# Tuning a minibinder against a phage head-to-tail stopper

The target is the head-to-tail stopper from Caudoviricetes.

Target sequence: MVPPRASYAPFRVGPPTATRSETTTHTGETMNDNAPQKFRKKPVEVTALQWDGGDQRAEELYEFTIREGERFGCTVHITQFMVLGEDDSYEVFNAYDEDGEIAPNNEVDRRIAEGYSAVVYDDLNDTWVSVATGDWIIRGVQGEFYPCKPDIFAETYEAVPA

Starting binder: MKRLIIKYKPQGRLIEMIFKDPTEEQIKKMREAAEKFKKLKPGDEVEVEFPNKDFEVVITFPERGPRAKLEVFIEED

The two are predicted to dock like this:
Amino acid sequence: MVPPRASYAPFRVGPPTATRSETTTHTGETMNDNAPQKFRKKPVEVTALQWDGGDQRAEELYEFTIREGERFGCTVHITQFMVLGEDDSYEVFNAYDEDGEIAPNNEVDRRIAEGYSAVVYDDLNDTWVSVATGDWIIRGVQGEFYPCKPDIFAETYEAVPA
Amino acid sequence: MKRLIIKYKPQGRLIEMIFKDPTEEQIKKMREAAEKFKKLKPGDEVEVEFPNKDFEVVITFPERGPRAKLEVFIEED
């Protein structure tokens, strides 16, 4: 029996997230056939935690976002949040050269220069999304994580009473 | 209690696998696999026997992209 194979990307974290693709519907000559329609989103409650740039919050966001499961008879932890500039971020973004030095124009330093201080993993696109200090990290209804600007968060979310 | 922690870093991710109460033979085998992994060339394969021994996993080293790493740590309470 041939053993199972693992590739470089053996994990898919979390269930599928909400689709972000939309088909554009063009307005036609007839009523209601191809015209855009109005919809109202169903109300949902989410959990969120604000990235404040501090060490304690970084640990809380690591725990808030981490994927945990069991595979091969062991506990598996998959990191979903990292502070840019820490060693793990340089490793994950392959930012070291062959001599072990931080490469010039590497992805970590580029994101820092753009004003970001952390990253969170986007399961939909299988990529790290940049997070600015002050952004909220939201856990969506399907367990996906994404950042939200603080002014947009204030406009679109309200606290749920305990 | 002793824990065997395997850090696996495939294609821009950080994954930890934590096994409780590993035997010395399991630790030895995982450390040997980690050393073999360091010597792989593009297109090579390495067989990794996980401590529970349910199956072996063959890890293929890709010809392009970030280099995967497999590191082994032992922690005691």

All structures and mutation effects here are computed predictions, not measurements.

## Variant 1

The binder's isoleucine 15 goes to threonine and phenylalanine 55 to tyrosine. Ile15, in strand 2, packs against the target's Phe11 and Ile78, while Phe55, in strand 4, rests on its Phe72.

With these mutations, predicted affinity falls, and the starting design remains the reference. The variant has no reliable pose. Both mutations add a hydroxyl to a greasy contact, which may be costly.

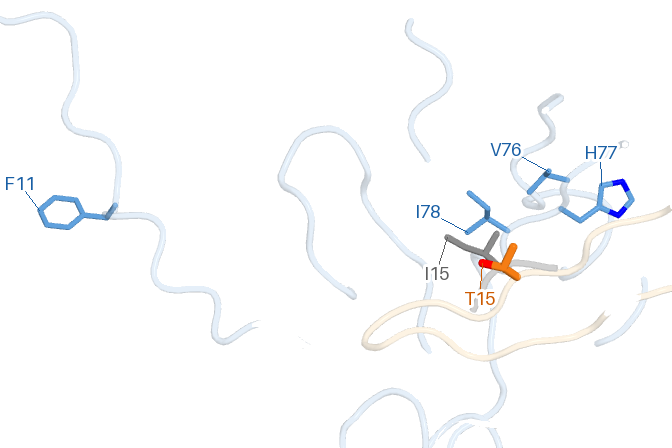
Isoleucine 15 to threonine near the target's Phe11 and Ile78, with the old side chain gray, the new one orange and target residues blue. Throughout, dashed lines are the polar contacts of just the one model drawn; a bond that most other predictions lack is treated as absent in the text.

## Variant 2

Glutamine 11 becomes lysine in a binder loop, and lysine 20 becomes glutamate in strand 2. Neither old residue has a lasting target contact.

Against the reference, this variant is predicted to bind far better, and it takes over. The binder repositions, with Lys11 grazing the target's Glu91 and Val92 and Glu20 making no steady contact. The binder's Arg13 gains packing on target Ile78 and Trp128. A positive charge near acidic Glu91 plausibly helps, though the two mutations cannot be separated.

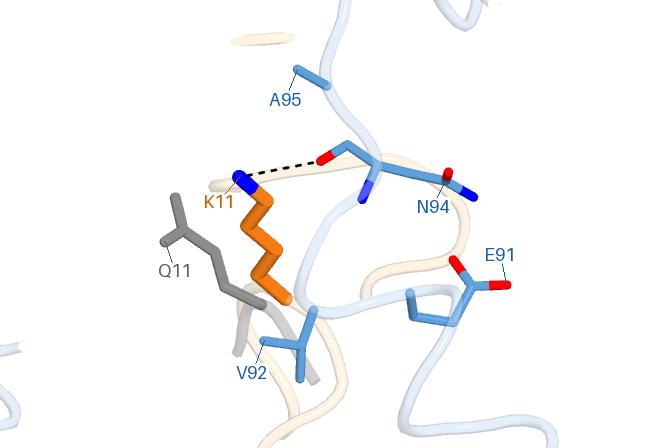
Glutamine 11 to lysine beside target Glu91, Val92 and Asn94, with the old binder overlaid on the new pose.

## Variant 3

Two strand residues change: aspartate 44 to glutamate and valine 58 to serine. Asp44 has no steady partner, and Val58 only brushes the target's Ala6 and Tyr8.

The pair tightens the predicted hold and joins the reference. Neither new residue engages the target, so the benefit is probably indirect. Elsewhere, the binder's Lys11 now packs on target Glu91, and its Arg67 hydrogen-bonds to the backbone of target Gly100.

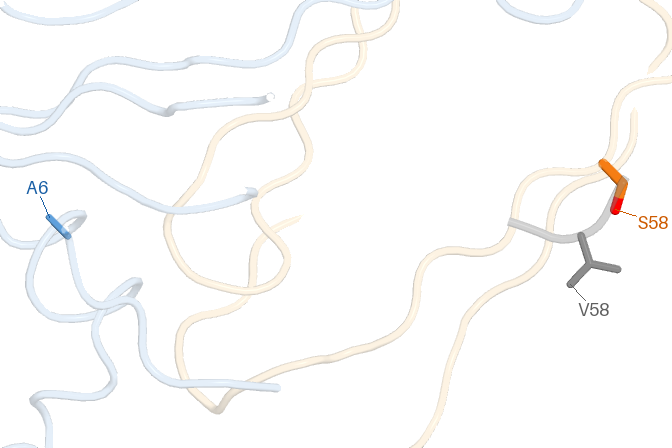
Valine 58 to serine near target Ala6.

## Variant 4

The mutations are lysine 11 to methionine, glutamate 16 to arginine, asparagine 52 to aspartate and lysine 53 to valine. These residues contact the target's Glu91 and Asn94, His77, Phe72 backbone and Gly73, respectively.

Predicted binding heads sharply downward, and the variant is dropped. Arg16 gains a salt bridge to target Asp88, but Met11 loses both of lysine's partners and positions 52 and 53 disengage. The pose moves, taking the binder's Arg13 off target Ile78 and Trp128. One new ion pair apparently cannot cover these losses.

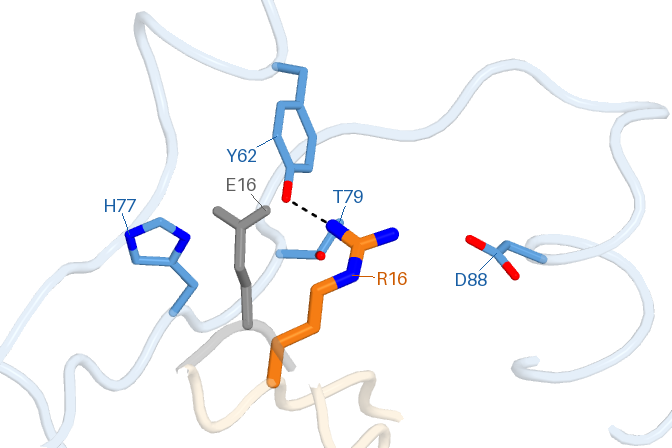
Glutamate 16 to arginine among target Tyr62, His77, Thr79 and Asp88.

## Variant 5

Arginine 13 changes to asparagine and isoleucine 18 to methionine. From its loop, Arg13 packs on the target's Ile78, Tyr121 and Trp128 and hydrogen-bonds to the Thr79 backbone. Ile18 pairs its backbone with target Thr75.

The modelled interaction weakens greatly, so the reference stands. No dependable pose emerges. Methionine can still make a backbone bond, so suspicion falls on asparagine, likely too short to span arginine's site.

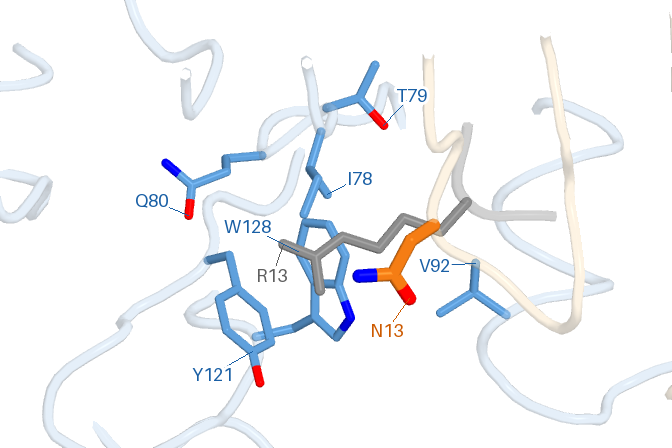
Arginine 13 to asparagine by target Ile78, Tyr121 and Trp128, overlaid on the earlier pose.

## Variant 6

Lysine 11 goes to glycine and valine 46 to aspartate. Lys11 packs on the target's Glu91 and hydrogen-bonds to its Asn94, while Val46, in strand 3, has no steady target contact.

Predicted affinity drops steeply, and both mutations are discarded. Neither new residue holds the target, and the pose slides. Glycine removes lysine's reach and charge, while aspartate, a poor strand former, may unsettle the binder's sheet.

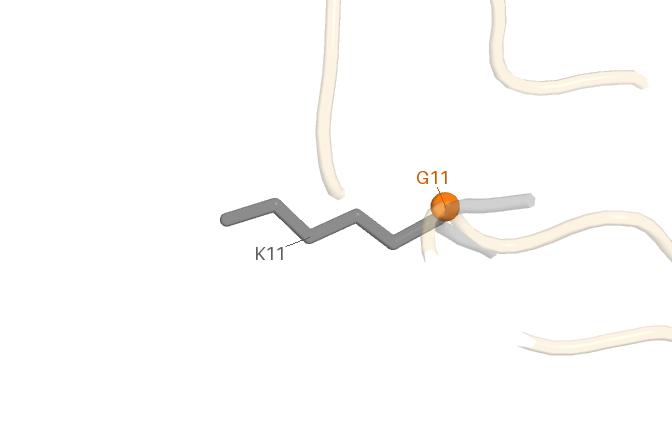
Lysine 11 to glycine, with the old binder overlaid and no target residue close enough to draw.

## Variant 7

This variant takes lysine 9 to alanine, lysine 11 to methionine, arginine 13 to histidine and isoleucine 18 to alanine. Lys9, in strand 1, forms a salt bridge with target Asp88. The others contact the target's Glu91 and Asn94, its Ile78, Tyr121 and Trp128 site, and Thr75, respectively.

It is predicted to bind far worse than the reference, which stays. Its placement on the target is uncertain. Removing three positive charges near an acidic patch is a likely cause.

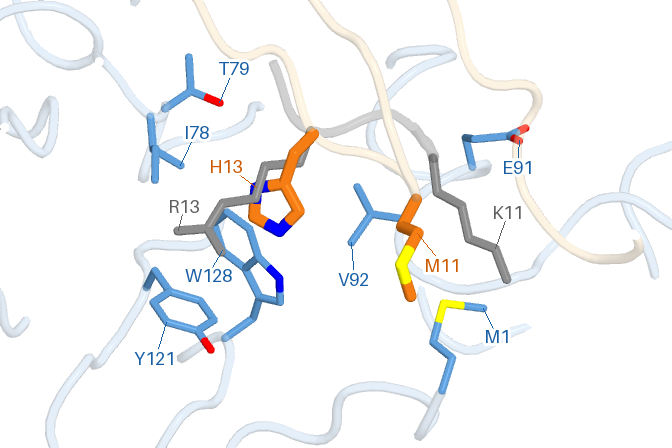
Arginine 13 to histidine and lysine 11 to methionine near target Glu91, Tyr121 and Trp128, overlaid on the earlier pose.

## Variant 8

Two loop residues change: glycine 12 to alanine and arginine 67 to lysine. Gly12 skims the target's Asp88, Glu91 and Val92. Arg67 forms a salt bridge with target Glu91, packs on Tyr96 and hydrogen-bonds to the Gly100 backbone.

These leave the predicted hold much looser and are not kept. In a shifted pose, Ala12's backbone bonds to target Trp128, while Lys67 reaches target Asn94 and Tyr96 but misses Glu91 and Gly100. Charge alone may not replace arginine's branched tip, or alanine may strain the turn.

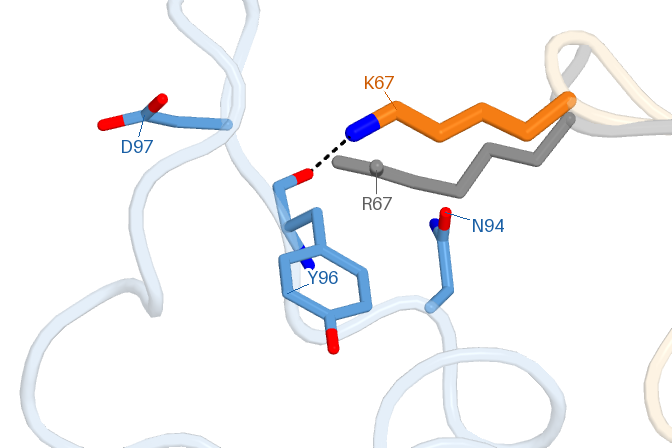
Arginine 67 to lysine near target Asn94, Tyr96 and Asp97, with the old binder overlaid.

## Variant 9

Isoleucine 18 becomes glutamine and phenylalanine 55 becomes methionine. Ile18 pairs with the target's Thr75 backbone, and Phe55 rests on its Phe72.

The direction of predicted binding is steeply down, leaving the reference in place. Gln18 keeps the backbone bond, but the binder moves and Met55 merely grazes target Pro4. Lost Phe72 packing may contribute, as may losing a strand-favoring isoleucine.

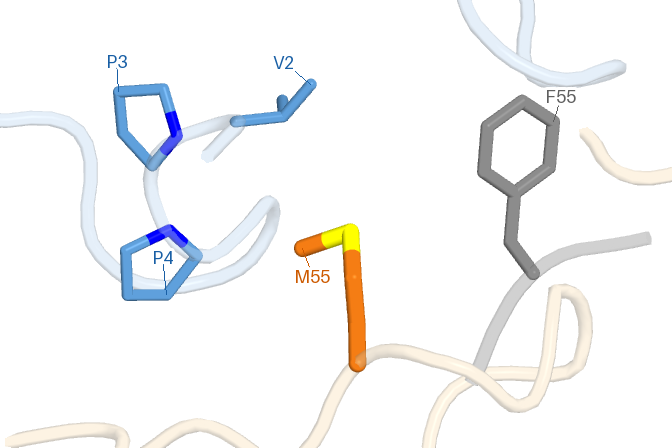
Phenylalanine 55 to methionine near target Val2, Pro3 and Pro4, with the old binder overlaid.

## Variant 10

The mutations are glutamine 26 to methionine in the binder's helix and, in strand 4, phenylalanine 55 to lysine, proline 62 to lysine and glutamate 63 to lysine. Only Phe55 has a steady target contact, with Phe72.

The predicted interaction strengthens, making this the new reference. None of the new residues engages the target, but the pose adjusts and the binder's Ile59 now packs on target Phe72, so Phe55 is dispensable here. Extra positive charge may also suit this acidic target, though no mutation can be credited individually.

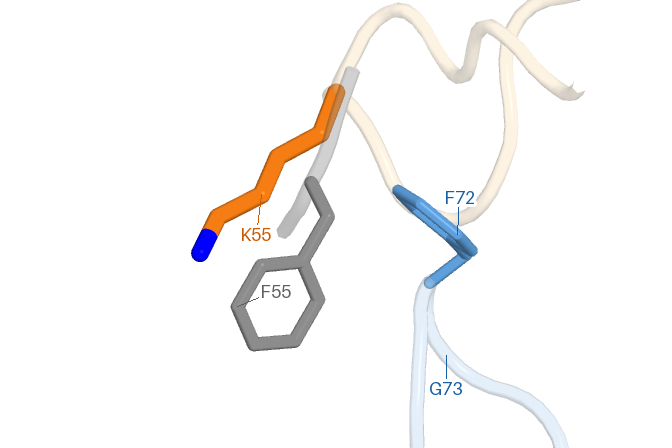
Phenylalanine 55 to lysine near target Phe72 and Gly73.

## Variant 11

Here lysine 9 goes to arginine, lysine 11 to aspartate, lysine 53 to glycine and proline 66 to lysine. In that order, the old residues contact the target's Asp88, Asn94, Gly73 (lightly) and Glu91.

Predicted affinity plunges, and the reference is retained. Arg9 only brushes target Asp88 and Glu91, and the other three lose contact. Asp11 puts a negative charge near the target's acidic helix, probably a poor match.

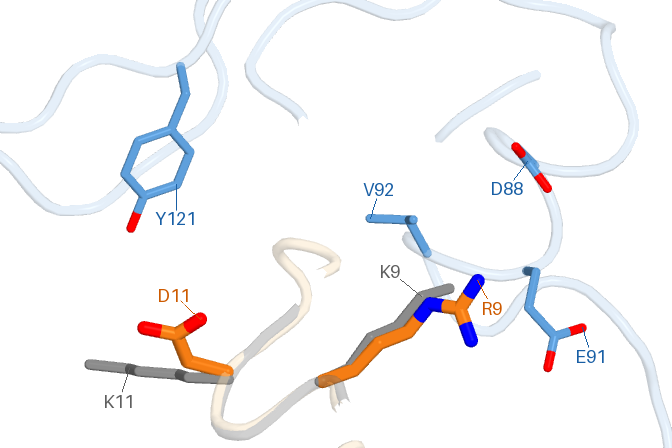
Lysine 11 to aspartate and lysine 9 to arginine near target Asp88 and Glu91, with the old binder overlaid.

## Variant 12

In one binder loop, arginine 64 becomes glutamate and glycine 65 becomes threonine. Arg64 has no steady partner, and Gly65 lightly touches target Glu91.

Predicted binding is about equal to the reference, which is kept. Thr65 packs on and hydrogen-bonds to target Glu91. Meanwhile, the binder's Arg67 trades hydrogen bonds with target Glu91 and Gly100 for a Glu91 salt bridge, so gains and losses may cancel.

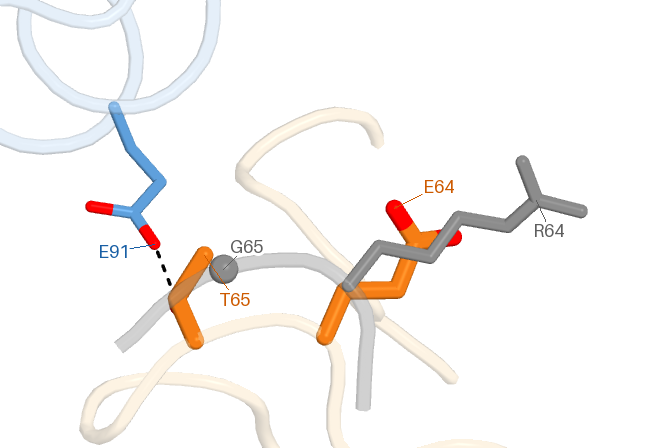
Glycine 65 to threonine and arginine 64 to glutamate beside target Glu91.

## Variant 13

Lysine 11 changes to glycine and proline 66 to lysine. Lys11 hydrogen-bonds to target Asn94, and Pro66 packs on target Glu91.

The predicted hold loosens, so neither carries forward. Lys66 gains a salt bridge with target Glu101 and a backbone bond with Gly100, but Gly11 makes only glancing contacts. Losing the Asn94 bond and proline's rigidity may outweigh those gains.

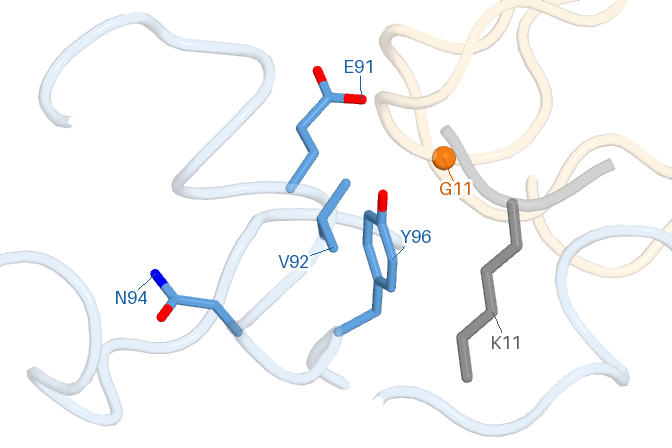
Lysine 11 to glycine near target Glu91, Val92, Asn94 and Tyr96.

## Variant 14

This variant combines glutamate 16 to glutamine, asparagine 52 to tryptophan, proline 66 to lysine and arginine 67 to tyrosine. Glu16 and Asn52 bond to the target's backbone at His77 and Phe72. Pro66 and Arg67 both contact target Glu91, with Arg67 also reaching Tyr96 and Gly100.

Predicted binding turns strongly downward, and the variant is set aside. Gln16 and Trp52 keep those bonds, but Lys66 and Tyr67 leave Glu91 for target Glu98 and its surroundings. The pose shifts and the binder's Lys11 loses target Asn94, suggesting that the original loop helps position its neighbors.

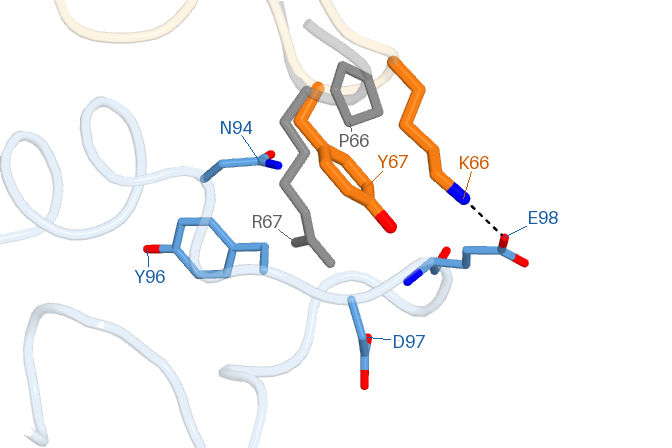
Arginine 67 to tyrosine and proline 66 to lysine by target Tyr96, Asp97 and Glu98, with the old binder overlaid.

## Variant 15

The mutations are glutamate 16 to arginine, asparagine 52 to alanine, valine 57 to isoleucine and arginine 67 to methionine. Glu16 pairs with target His77, Asn52 and Val57 contact target Phe72, and Arg67 spans target Glu91, Tyr96 and Gly100.

The modelled interaction weakens, and the reference holds. Arg16 gains a salt bridge to the target's Glu63, and Ile57 and Met67 preserve the packing. However, Ala52 and Met67 lack the polar tips to bond with target Phe72 and Gly100, a plausible cost.

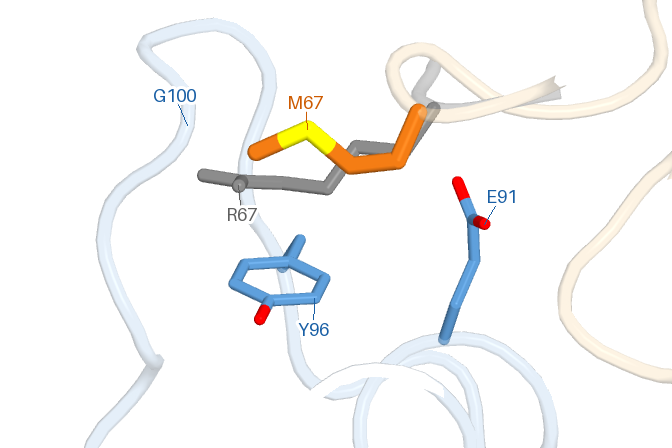
Arginine 67 to methionine beside target Glu91, Tyr96 and Gly100.

## Variant 16

Lysine 11 goes to asparagine, arginine 13 to methionine, leucine 14 to serine and glutamate 16 to serine. Lys11 bonds to target Asn94, and Arg13 lies against target Ile78, Tyr121 and Trp128. Leu14 and Glu16 pair with the target's backbone at Thr79 and His77.

Predicted affinity falls heavily, so none is adopted. Both serines keep the pairing, and Asn11 bonds to the target's Glu91 backbone instead. Met13 keeps only Trp128 of arginine's partners, adding target Tyr8 and Pro10. Backbone pairing alone appears insufficient.

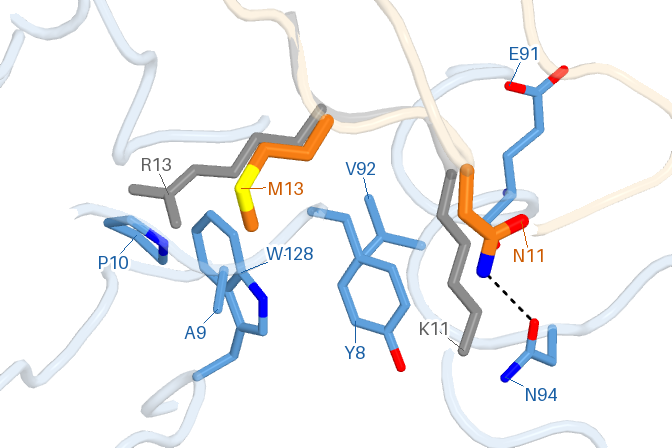
Arginine 13 to methionine and lysine 11 to asparagine near target Tyr8, Pro10, Glu91 and Trp128, with the old binder overlaid.

## Variant 17

The mutations are lysine 9 to arginine, lysine 11 to aspartate, glutamate 20 to lysine and lysine 55 to tyrosine. Lys9 contacts target Asp88 and Lys11 target Asn94, while the other two have no steady partners.

Binding is predicted to be far worse than the reference, which stays. Arg9 keeps the salt bridge and Lys20 skims target Gly73. As the pose shifts, Tyr55 gains target Phe72 while the binder's Ile59 loses it. Asp11 hardly contacts the target, again suggesting a charge mismatch.

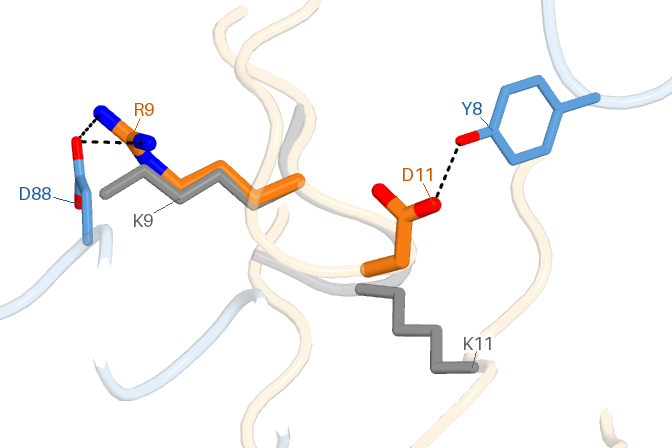
Lysine 11 to aspartate and lysine 9 to arginine near target Tyr8 and Asp88, with the old binder overlaid.

## What this target wants

The best design is variant 10, which also carries the mutations of variants 2 and 3. It has a confidently modelled interface and far better predicted binding than the start.

Final binder: MKRLIIKYKPKGRLIEMIFEDPTEEMIKKMREAAEKFKKLKPGEEVEVEFPNKDKEVSITFKKRGPRAKLEVFIEED

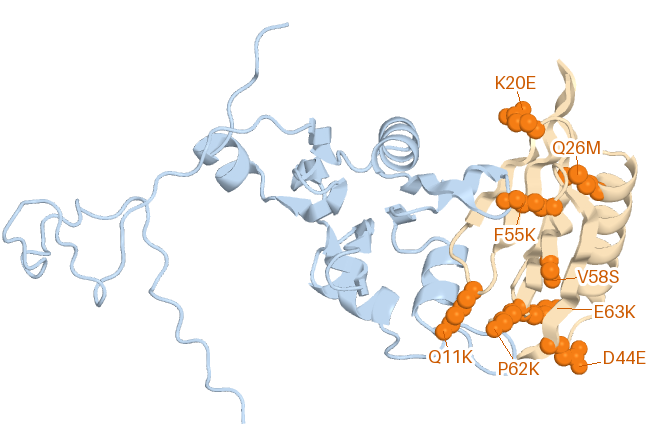
The final complex, target pale blue and binder pale orange, with side chains that differ from the start as orange spheres.

The predictions favor a binder whose residues 14, 16 and 18 pair backbones with the target's Thr79, His77 and Thr75. Hydrophobic side chains support this seam: the binder's Ile15 on target Ile78, Met17 and Phe19 on target Cys74, and Val57 and Ile59 on target Phe72, whose backbone also bonds to the binder's Asn52.

They also favor long, positive side chains at four binder positions: Lys9 for target Asp88, Lys11 for Asn94, Arg13 for Ile78, Tyr121 and Trp128, and Arg67 for Glu91, Tyr96 and Gly100. The binder's Pro66 adds packing on target Glu91.

Every variant that replaces one of those four side chains or Pro66 is predicted to bind worse, although always alongside other mutations. The predictions argue against shortening or neutralizing those side chains, placing an acid at binder position 11, or giving up established contacts for a new salt bridge.